An antibody at this site had to solve a mixed chemical problem: cover hydrophobic side chains exposed on β-strands while accommodating the polar and charged loops around them. The target was a phage baseplate plug family protein from Pseudacidovorax, and the binder was an Fv. All structures and binding outcomes here were computed, and none was measured.

Target sequence: MIQTIPLLAIANQKLSVTLNGQDVDLAFRQLTTGLYADISLGGKAIAVGTACLDRVKLVRHKYLGLKGDLYFVDTQGKEDPQHTGLGARWTLVYDLEA

Starting Fv: VH: QVQLQQSGPELVKPGASVKISCKASGYTFTSYNISWVKQRPGEGPEWIGRIKPGSGATSSTGKFKDKATLTADKSSNTAYIHLSSLTSEDSAVYFCAREDVVDGRTYWGQGTTLTVSS VL: DIQMTQSPASLSASVGEAVTITCRLSENILSFLAWYQQKQGKSPQLLVYRASNLAEGVPSRFSGSGSGTQFSLKINSLQPEDFGTYYCQHLWYPPSTFGGGTKLEIK

Co-folded model of the target and the binder:
Amino acid sequence: MIQTIPLLAIANQKLSVTLNGQDVDLAFRQLTTGLYADISLGGKAIAVGTACLDRVKLVRHKYLGLKGDLYFVDTQGKEDPQHTGLGARWTLVYDLEA
Amino acid sequence: QVQLQQSGPELVKPGASVKISCKASGYTFTSYNISWVKQRPGEGPEWIGRIKPGSGATSSTGKFKDKATLTADKSSNTAYIHLSSLTSEDSAVYFCAREDVVDGRTYWGQGTTLTVSS
Amino acid sequence: DIQMTQSPASLSASVGEAVTITCRLSENILSFLAWYQQKQGKSPQLLVYRASNLAEGVPSRFSGSGSGTQFSLKINSLQPEDFGTYYCQHLWYPPSTFGGGTKLEIK
Repeated sequence: MIQTIPLLAIANQKLSVTLNGQDVDLAFRQLTTGLYADISLGGKAIAVGTACLDRVKLVRHKYLGLKGDLYFVDTQGKEDPQHTGLGARWTLVYDLEA
Repeated sequence: QVQLQQSGPELVKPGASVKISCKASGYTFTSYNISWVKQRPGEGPEWIGRIKPGSGATSSTGKFKDKATLTADKSSNTAYIHLSSLTSEDSAVYFCAREDVVDGRTYWGQGTTLTVSS
Repeated sequence: DIQMTQSPASLSASVGEAVTITCRLSENILSFLAWYQQKQGKSPQLLVYRASNLAEGVPSRFSGSGSGTQFSLKINSLQPEDFGTYYCQHLWYPPSTFGGGTKLEIK
């Protein structure tokens, strides 16, 4: 099961989503060095200040409790996400089988 | 009912140019990429490139960078491939396909036969 | 560019047999692989998307499996209409290249 998470093309945003019955909080911040994510599962942090790279899992470790994982996909090439293209060029994906 | 209807066969002379159309229906044209694929007789498909019709952004292989130009017309829901400086090596069937890099489903046009002959 | 090796290049089998076609890639593409059947003179027809999902209308005797760098298409109980050429394609990052193909002939 794969799900696209809509994002706005803005430098900072926070959102709450339910992913396969899991309550997940996401925060994204654009810095000069890249886009960064904070992720919480059920109120507990599972990723803090994680760099968002094209096609690289954001949580990576099953012991943190998230079923599946999240990653960005550059729909045009293989460049890392930037805020100006969120929700269009760069799509945030939840992949249950990741 | 996603449908991609391509223009008819083309017979052209070497050195000429041709423009092949791919008219989309049954979905929101600007929401999905259109890719183009070349297939010579007896050979496998060869991916040329793709266009995002909403923005006009393209990605193509280096082999086709100077041969093929991809465009899209949002008002007619039509994608185009323009092939220039034609040689016999360009004789092939050209397909358009609707492509989604996340969903992974593809939908294909019927193909357009291009014959380059003196 | 992601290199794809599809095997075998050709295959001959009898009706009712099972066959397996494989596709290996030079990079991890997670599950972003499609399988196609192509009849001569026709467009490729999608059989499997994202490694293991059957496309609409595809018979259940077809199945896809694999992830990462190695993928397989299996046809159980081969039917006469299954002859043709089969291709894998990755839909990871561009170029979205195709495998070399497997020509399936029915004895």

H: and L: mark the binder's heavy and light chains, and unprefixed residues belong to the target. Numbering is sequential along each chain, not by an antibody scheme.

In the starting model, H:Val102 lay against Ile2 and Val93, L:Arg50 against Ile2, and L:Leu30 and L:Phe32 against Tyr71. L:Trp92 met Arg55, while CDR-H2, H:Val101 and CDR-L3 surrounded the loop from Thr75 to Lys78. Each variant was built on the incumbent, meaning the best design up to that point.

Predicted binding after L:R50Y was far worse than that of the starting design. This CDR-L2 arginine had rested on Ile2, a reminder that arginine has a hydrocarbon stem as well as a charge. The tyrosine variant could not be placed reliably on the target, so a poor fit of the rigid ring was only a possible explanation.

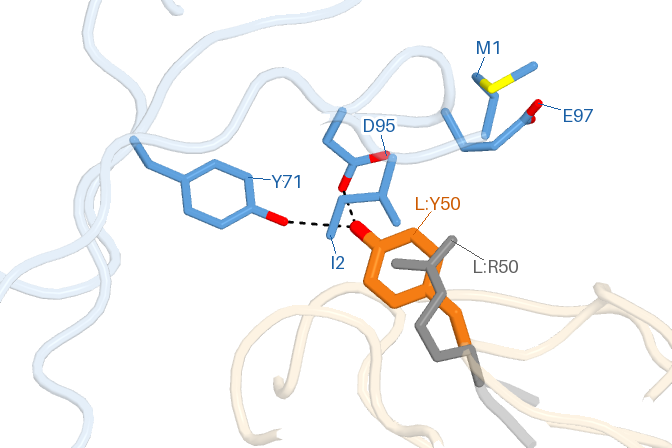
L:R50Y near target Ile2, Tyr71, Asp95 and Glu97, with the old side chain gray, the new one orange and target residues blue. The close-ups each come from a single predicted structure, whose polar contacts are dashed; the text follows the consensus of the predictions, so the two can differ.

The L:W92N variant's modelled engagement with the target faded sharply. In CDR-L3, the tryptophan had lain against Arg55 and made a backbone hydrogen bond with it. A broad indole suits an arginine neighbour, and asparagine offers much less surface. That loss may have mattered, although no dependable pose emerged to confirm it.

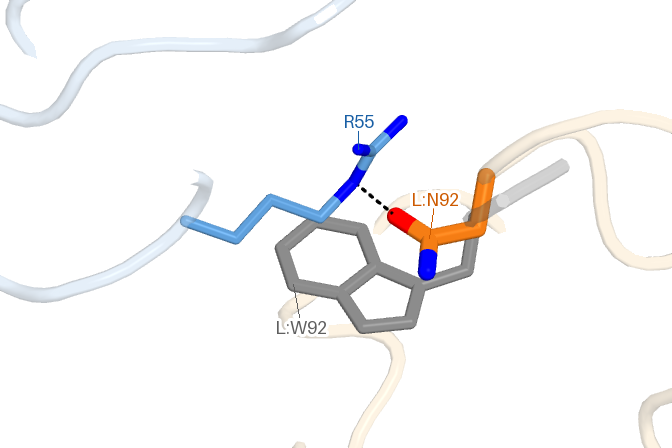
L:W92N beside target Arg55.

For H:A57L with L:F32E, the predicted outcome was a large loss of affinity. H:Ala57 in CDR-H2 had touched Gln76, and L:Phe32 in CDR-L1 had touched Tyr71. Putting a carboxylate against an aromatic surface could have been costly, but the variant's placement was uncertain, and the effects of the two replacements could not be separated.

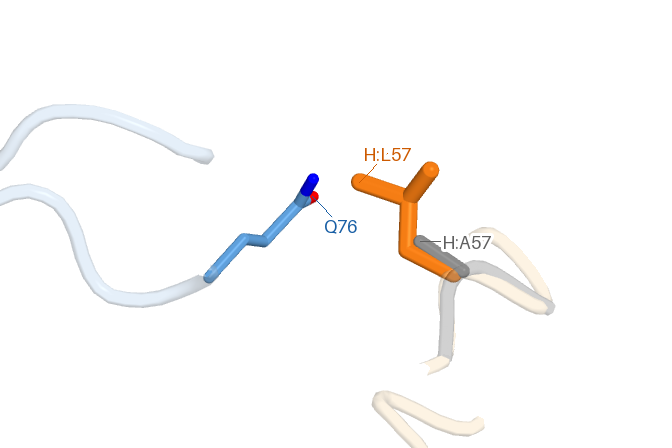
H:A57L beside target Gln76, with the variant laid onto the earlier design's pose.

Introduced into the starting design, H:V102I produced a gain in computed binding. The CDR-H3 valine had contacted Ile2 and Val93, whereas isoleucine kept Val93 and exchanged Ile2 for Val73 and Thr91. Its extra carbon probably filled this largely nonpolar patch of strand surface better while preserving the β-branched shape. This variant became the incumbent.

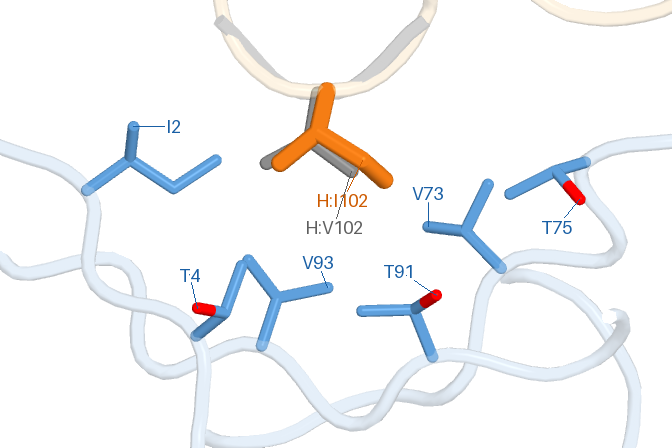
H:V102I among target Ile2, Val73, Thr91 and Val93.

After H:R50N, the binder was predicted to hold the target more loosely than the incumbent did. The CDR-H2 arginine had hydrogen-bonded to the Thr75 backbone. Asparagine made no lasting contact, and L:Phe32 also came off Tyr71. Asparagine can donate hydrogen bonds, but here it was presumably too short to reach the loop.

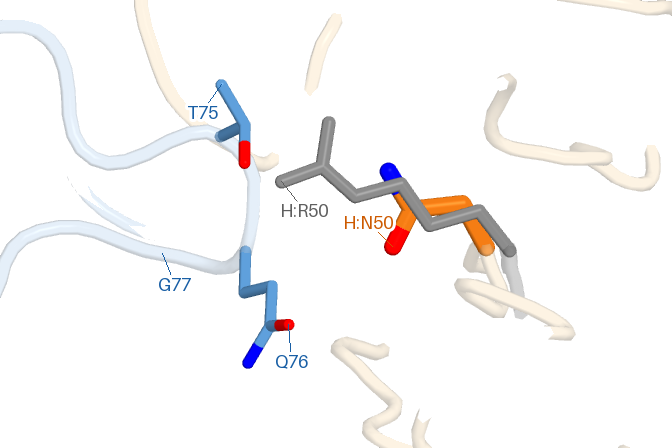
H:R50N near target Thr75, Gln76 and Gly77.

Computed binding after L:L30F was far worse than the incumbent's. The new CDR-L1 ring kept leucine's contact with Tyr71 and added Lys57 and Ala98, while L:Trp92 picked up Val73. Across the interface, however, H:Asn33 and H:Arg50 lost their hydrogen bonds to the Thr75 backbone, and H:Val101 left Thr75 too. The extra light-chain bulk seemed to come at the expense of the heavy chain's grip.

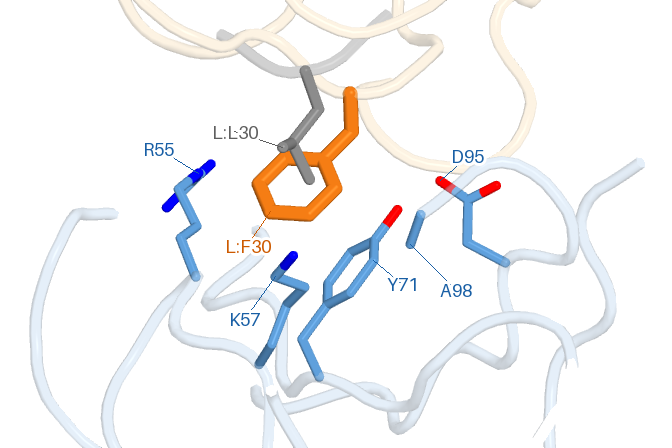
L:L30F among target Arg55, Lys57, Tyr71 and Ala98.

The H:I102F variant's predicted engagement fell steeply. Isoleucine had nestled against Val73, Thr91 and Val93, but phenylalanine yielded no trustworthy arrangement of the complex. Taken with the valine result, this suggested a patch with room for a slightly larger branched side chain and too little for an aromatic ring.

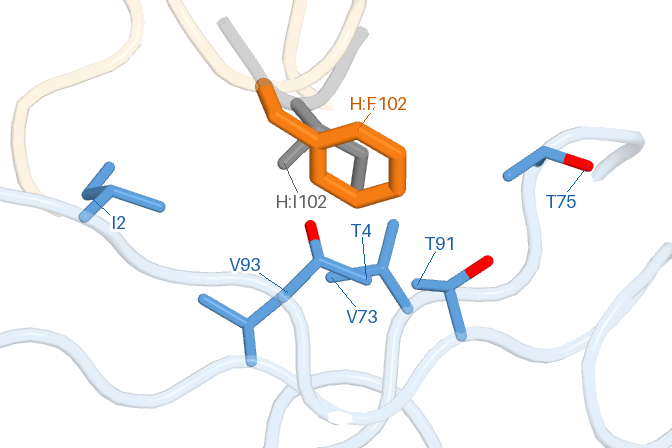
H:I102F among target Ile2, Val73, Thr91 and Val93.

For L:L30N with L:W92F, the prediction was a large drop in affinity. The leucine had covered Tyr71, and the tryptophan had engaged Arg55. Both replacements reduced nonpolar surface, which plausibly weakened the light chain's footing. With no reliable pose and both changes made together, neither could be singled out.

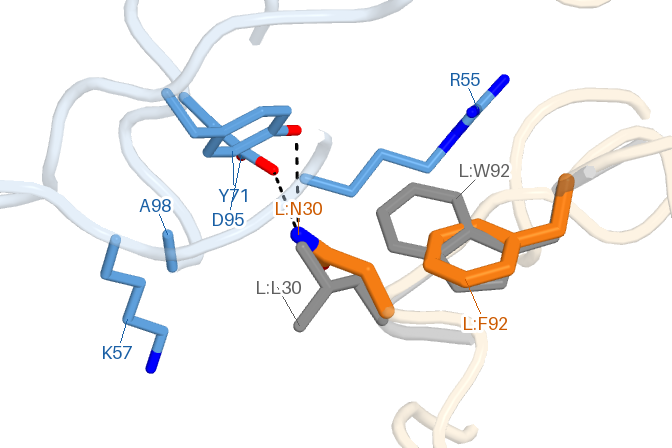
L:W92F and L:L30N near target Arg55, Lys57 and Tyr71.

Introduced into the incumbent, L:F32M produced essentially no net change in predicted binding. The phenylalanine had by then been touching both Ile2 and Tyr71, whereas methionine settled on no target residue. The contacts did not explain why this cost so little, and the incumbent kept its phenylalanine.

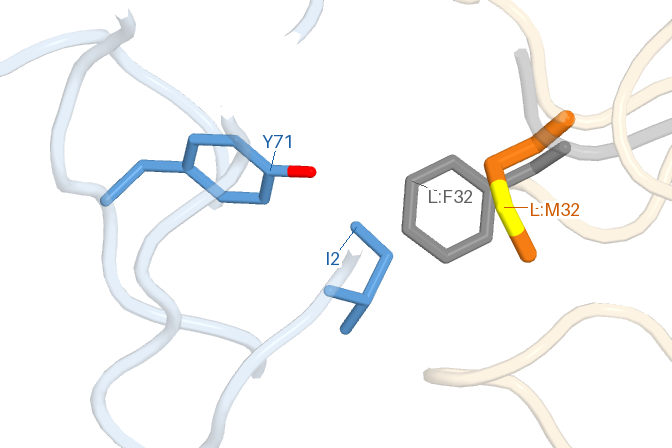
L:F32M beside target Ile2 and Tyr71.

After L:S31R, the binder was expected to hold the target more tightly than the incumbent did. The CDR-L1 serine had only grazed Asp95, while arginine extended far enough to lie against Glu97. A long, positive side chain probably suited this acidic corner, although no salt bridge was seen at this stage. The replacement was carried forward alongside H:V102I.

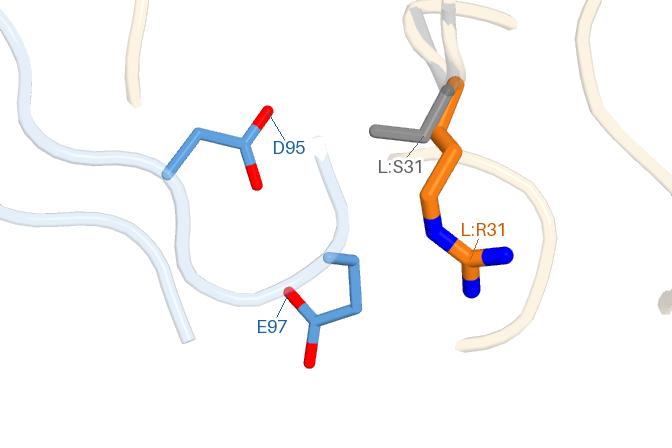
L:S31R beside target Asp95 and Glu97.

Modelled binding after H:K52R with L:L30F was worse than that of the new incumbent. H:Lys52 in CDR-H2 had no persistent contact in that design, and arginine gained a hydrogen bond to Thr75 and packing against Gln76. L:Phe30 again added Lys57 and Ala98 to the Tyr71 contact. These additions did not account for the decline, though the earlier result for L:L30F alone made it the likelier cause.

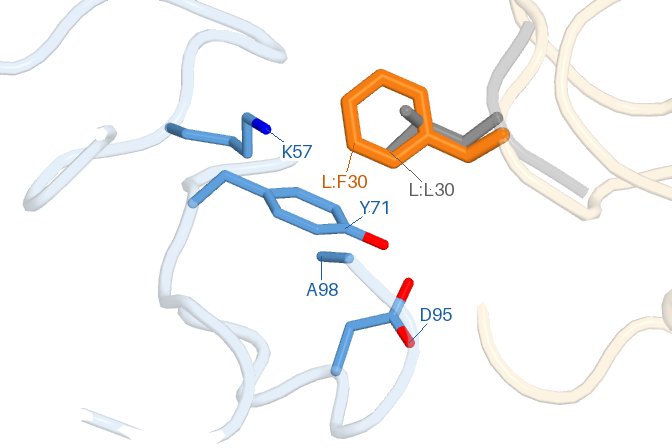
L:L30F among target Lys57, Tyr71, Asp95 and Ala98.

The L:F32L variant's engagement weakened in the prediction. Phenylalanine had rested on Ile2, but leucine found no stable partner. L:Tyr93 also lost Arg55, while new hydrogen bonds appeared from H:Lys52 to Thr75 and from H:Ser55 to Gln76. Since methionine had given up the local packing without a clear penalty, lost contact alone was an incomplete explanation. Branched leucine may have been harder to accommodate than flexible methionine.

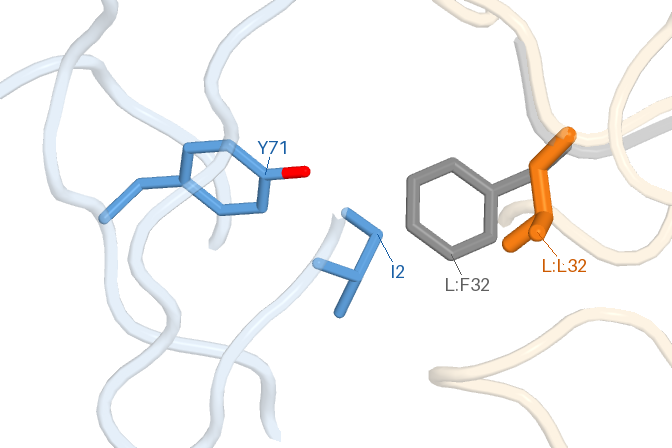
L:F32L beside target Ile2 and Tyr71.

For H:A57I, the predicted outcome was about the same affinity. Isoleucine leaned on Gln76 as alanine had, and H:Arg50 moved its hydrogen bond from the backbone of Thr75 to that of Gln76. More hydrocarbon apparently offered little next to this polar residue, and the alanine stayed.

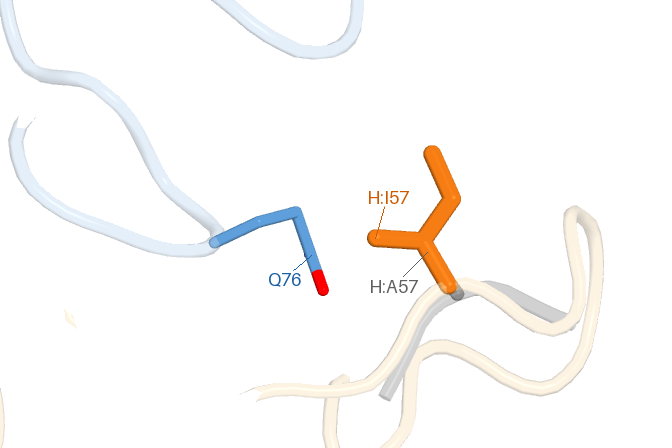
H:A57I beside target Gln76.

Introduced together, H:A57S and L:W92L produced a large loss in computed binding. Serine gave up alanine's contact with Gln76, and leucine still touched Arg55 but without the backbone hydrogen bond. The Fv shifted, so that Arg55 gained a salt bridge with L:Glu27, a backbone hydrogen bond with L:Asn28 and packing with L:Leu30, while losing L:Tyr93. Both H:Asn33 and H:Arg50 let go of the Thr75 backbone. Removing the indole was a plausible trigger, given L:W92N, but this pair did not isolate it.

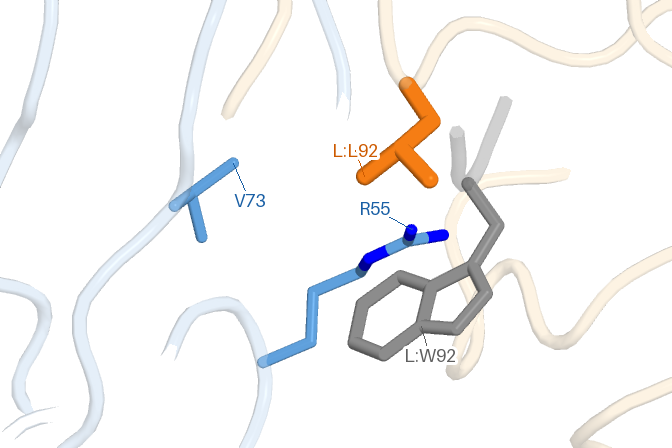
L:W92L near target Arg55 and Val73.

After H:N33S with H:R50I, the binder held the target far more loosely in the model. H:Asn33 in CDR-H1 and H:Arg50 had each hydrogen-bonded to the Thr75 backbone, and neither successor kept a consistent contact. H:Val101 moved from Thr75 to Val73, and L:Pro94 lost Gly77. Serine is shorter and isoleucine's side chain cannot hydrogen-bond, so the loop probably lost its polar anchoring.

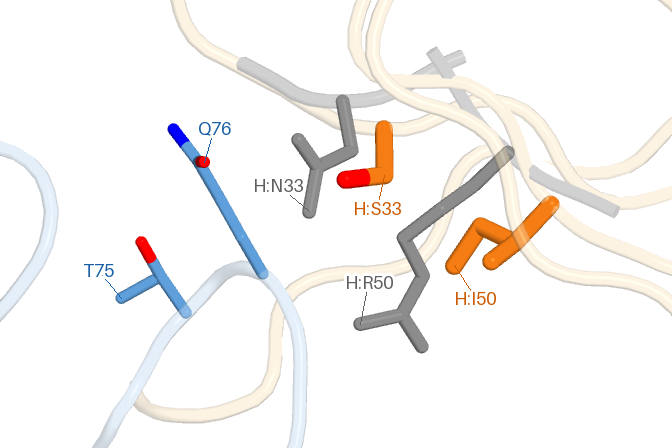
H:R50I and H:N33S beside target Thr75 and Gln76.

Predicted binding after H:R50K with L:Y93G was better than the incumbent's. Lysine preserved the hydrogen bond to the Thr75 backbone and also lay along Gln76. In CDR-L3, glycine only brushed Arg55 and Lys78, where tyrosine had packed. Elsewhere, L:Arg31 gained a salt bridge with Asp95 and a hydrogen bond to the Glu97 backbone. L:Trp92 reached Tyr71 but lost its backbone hydrogen bond with Arg55, and H:Ala57 left Gln76. The interface may have settled into a better fit, though neither replacement could take the credit alone. Both entered the incumbent.

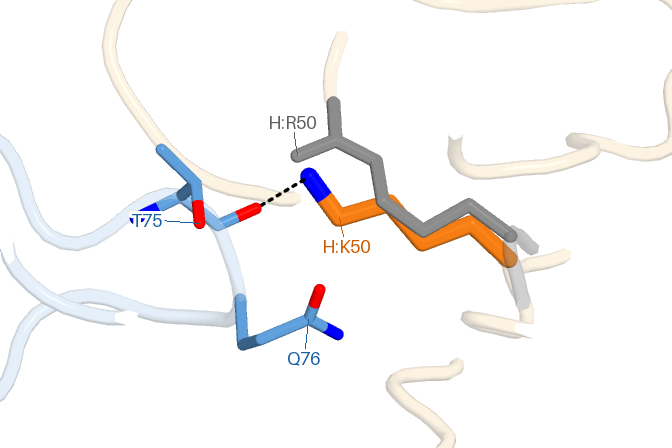
H:R50K beside target Thr75 and Gln76.

On this background, the L:L30F variant's computed engagement dropped sharply. As before, phenylalanine reached Lys57 and Ala98 in addition to leucine's partner, Tyr71. L:Trp92 recovered its backbone hydrogen bond with Arg55, but H:Asn33 lost its bond to the Thr75 backbone and L:Arg31 its bond to the Glu97 backbone. Again, the larger ring appeared to disturb polar contacts elsewhere.

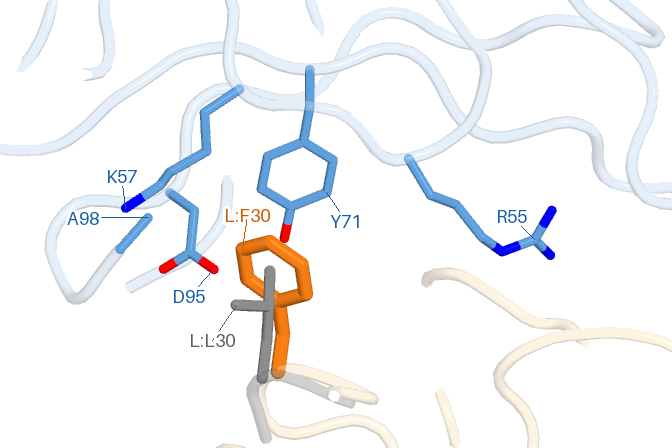
L:L30F among target Arg55, Lys57, Tyr71, Asp95 and Ala98.

The best design overall carried H:R50K, H:V102I, L:S31R and L:Y93G. It was predicted to bind far better than the starting Fv, and its interface was modelled with confidence.

Final Fv: VH: QVQLQQSGPELVKPGASVKISCKASGYTFTSYNISWVKQRPGEGPEWIGKIKPGSGATSSTGKFKDKATLTADKSSNTAYIHLSSLTSEDSAVYFCAREDVIDGRTYWGQGTTLTVSS VL: DIQMTQSPASLSASVGEAVTITCRLSENILRFLAWYQQKQGKSPQLLVYRASNLAEGVPSRFSGSGSGTQFSLKINSLQPEDFGTYYCQHLWGPPSTFGGGTKLEIK

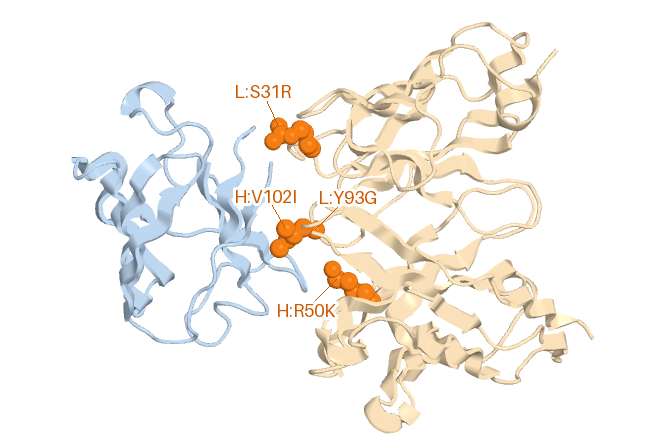
The whole final complex, with the target pale blue, the binder pale orange and side chains that differ from the start shown as orange spheres.

On the target's strands, the predictions favored hydrophobic side chains of closely matched size: isoleucine at H:102 against Val73, Thr91 and Val93, and leucine at L:30 against Tyr71. Phenylalanine at L:32 covered Ile2 and Tyr71, with methionine tolerated and leucine less so. Tryptophan at L:92 spanned Arg55 and Tyr71, and every variant lacking it fared much worse. Arginine was also strongly preferred to tyrosine at L:50.

Around that patch, they favored polar side chains with enough reach. H:Asn33 and a long hydrogen-bond donor at H:50, lysine or arginine, held the Thr75 backbone, with H:Lys52, H:Val101 and L:Pro94 packing along the same loop. Arginine at L:31 formed salt bridges with Asp95 and Glu97. The ring at L:93 was dispensable, at least alongside H:R50K.

The changes to avoid, by these predictions, were phenylalanine at L:30 or H:102, a smaller residue at L:92, and a short or nonpolar side chain at H:50. Extra local packing was a poor trade when it cost the heavy chain its hold on the loop at Thr75.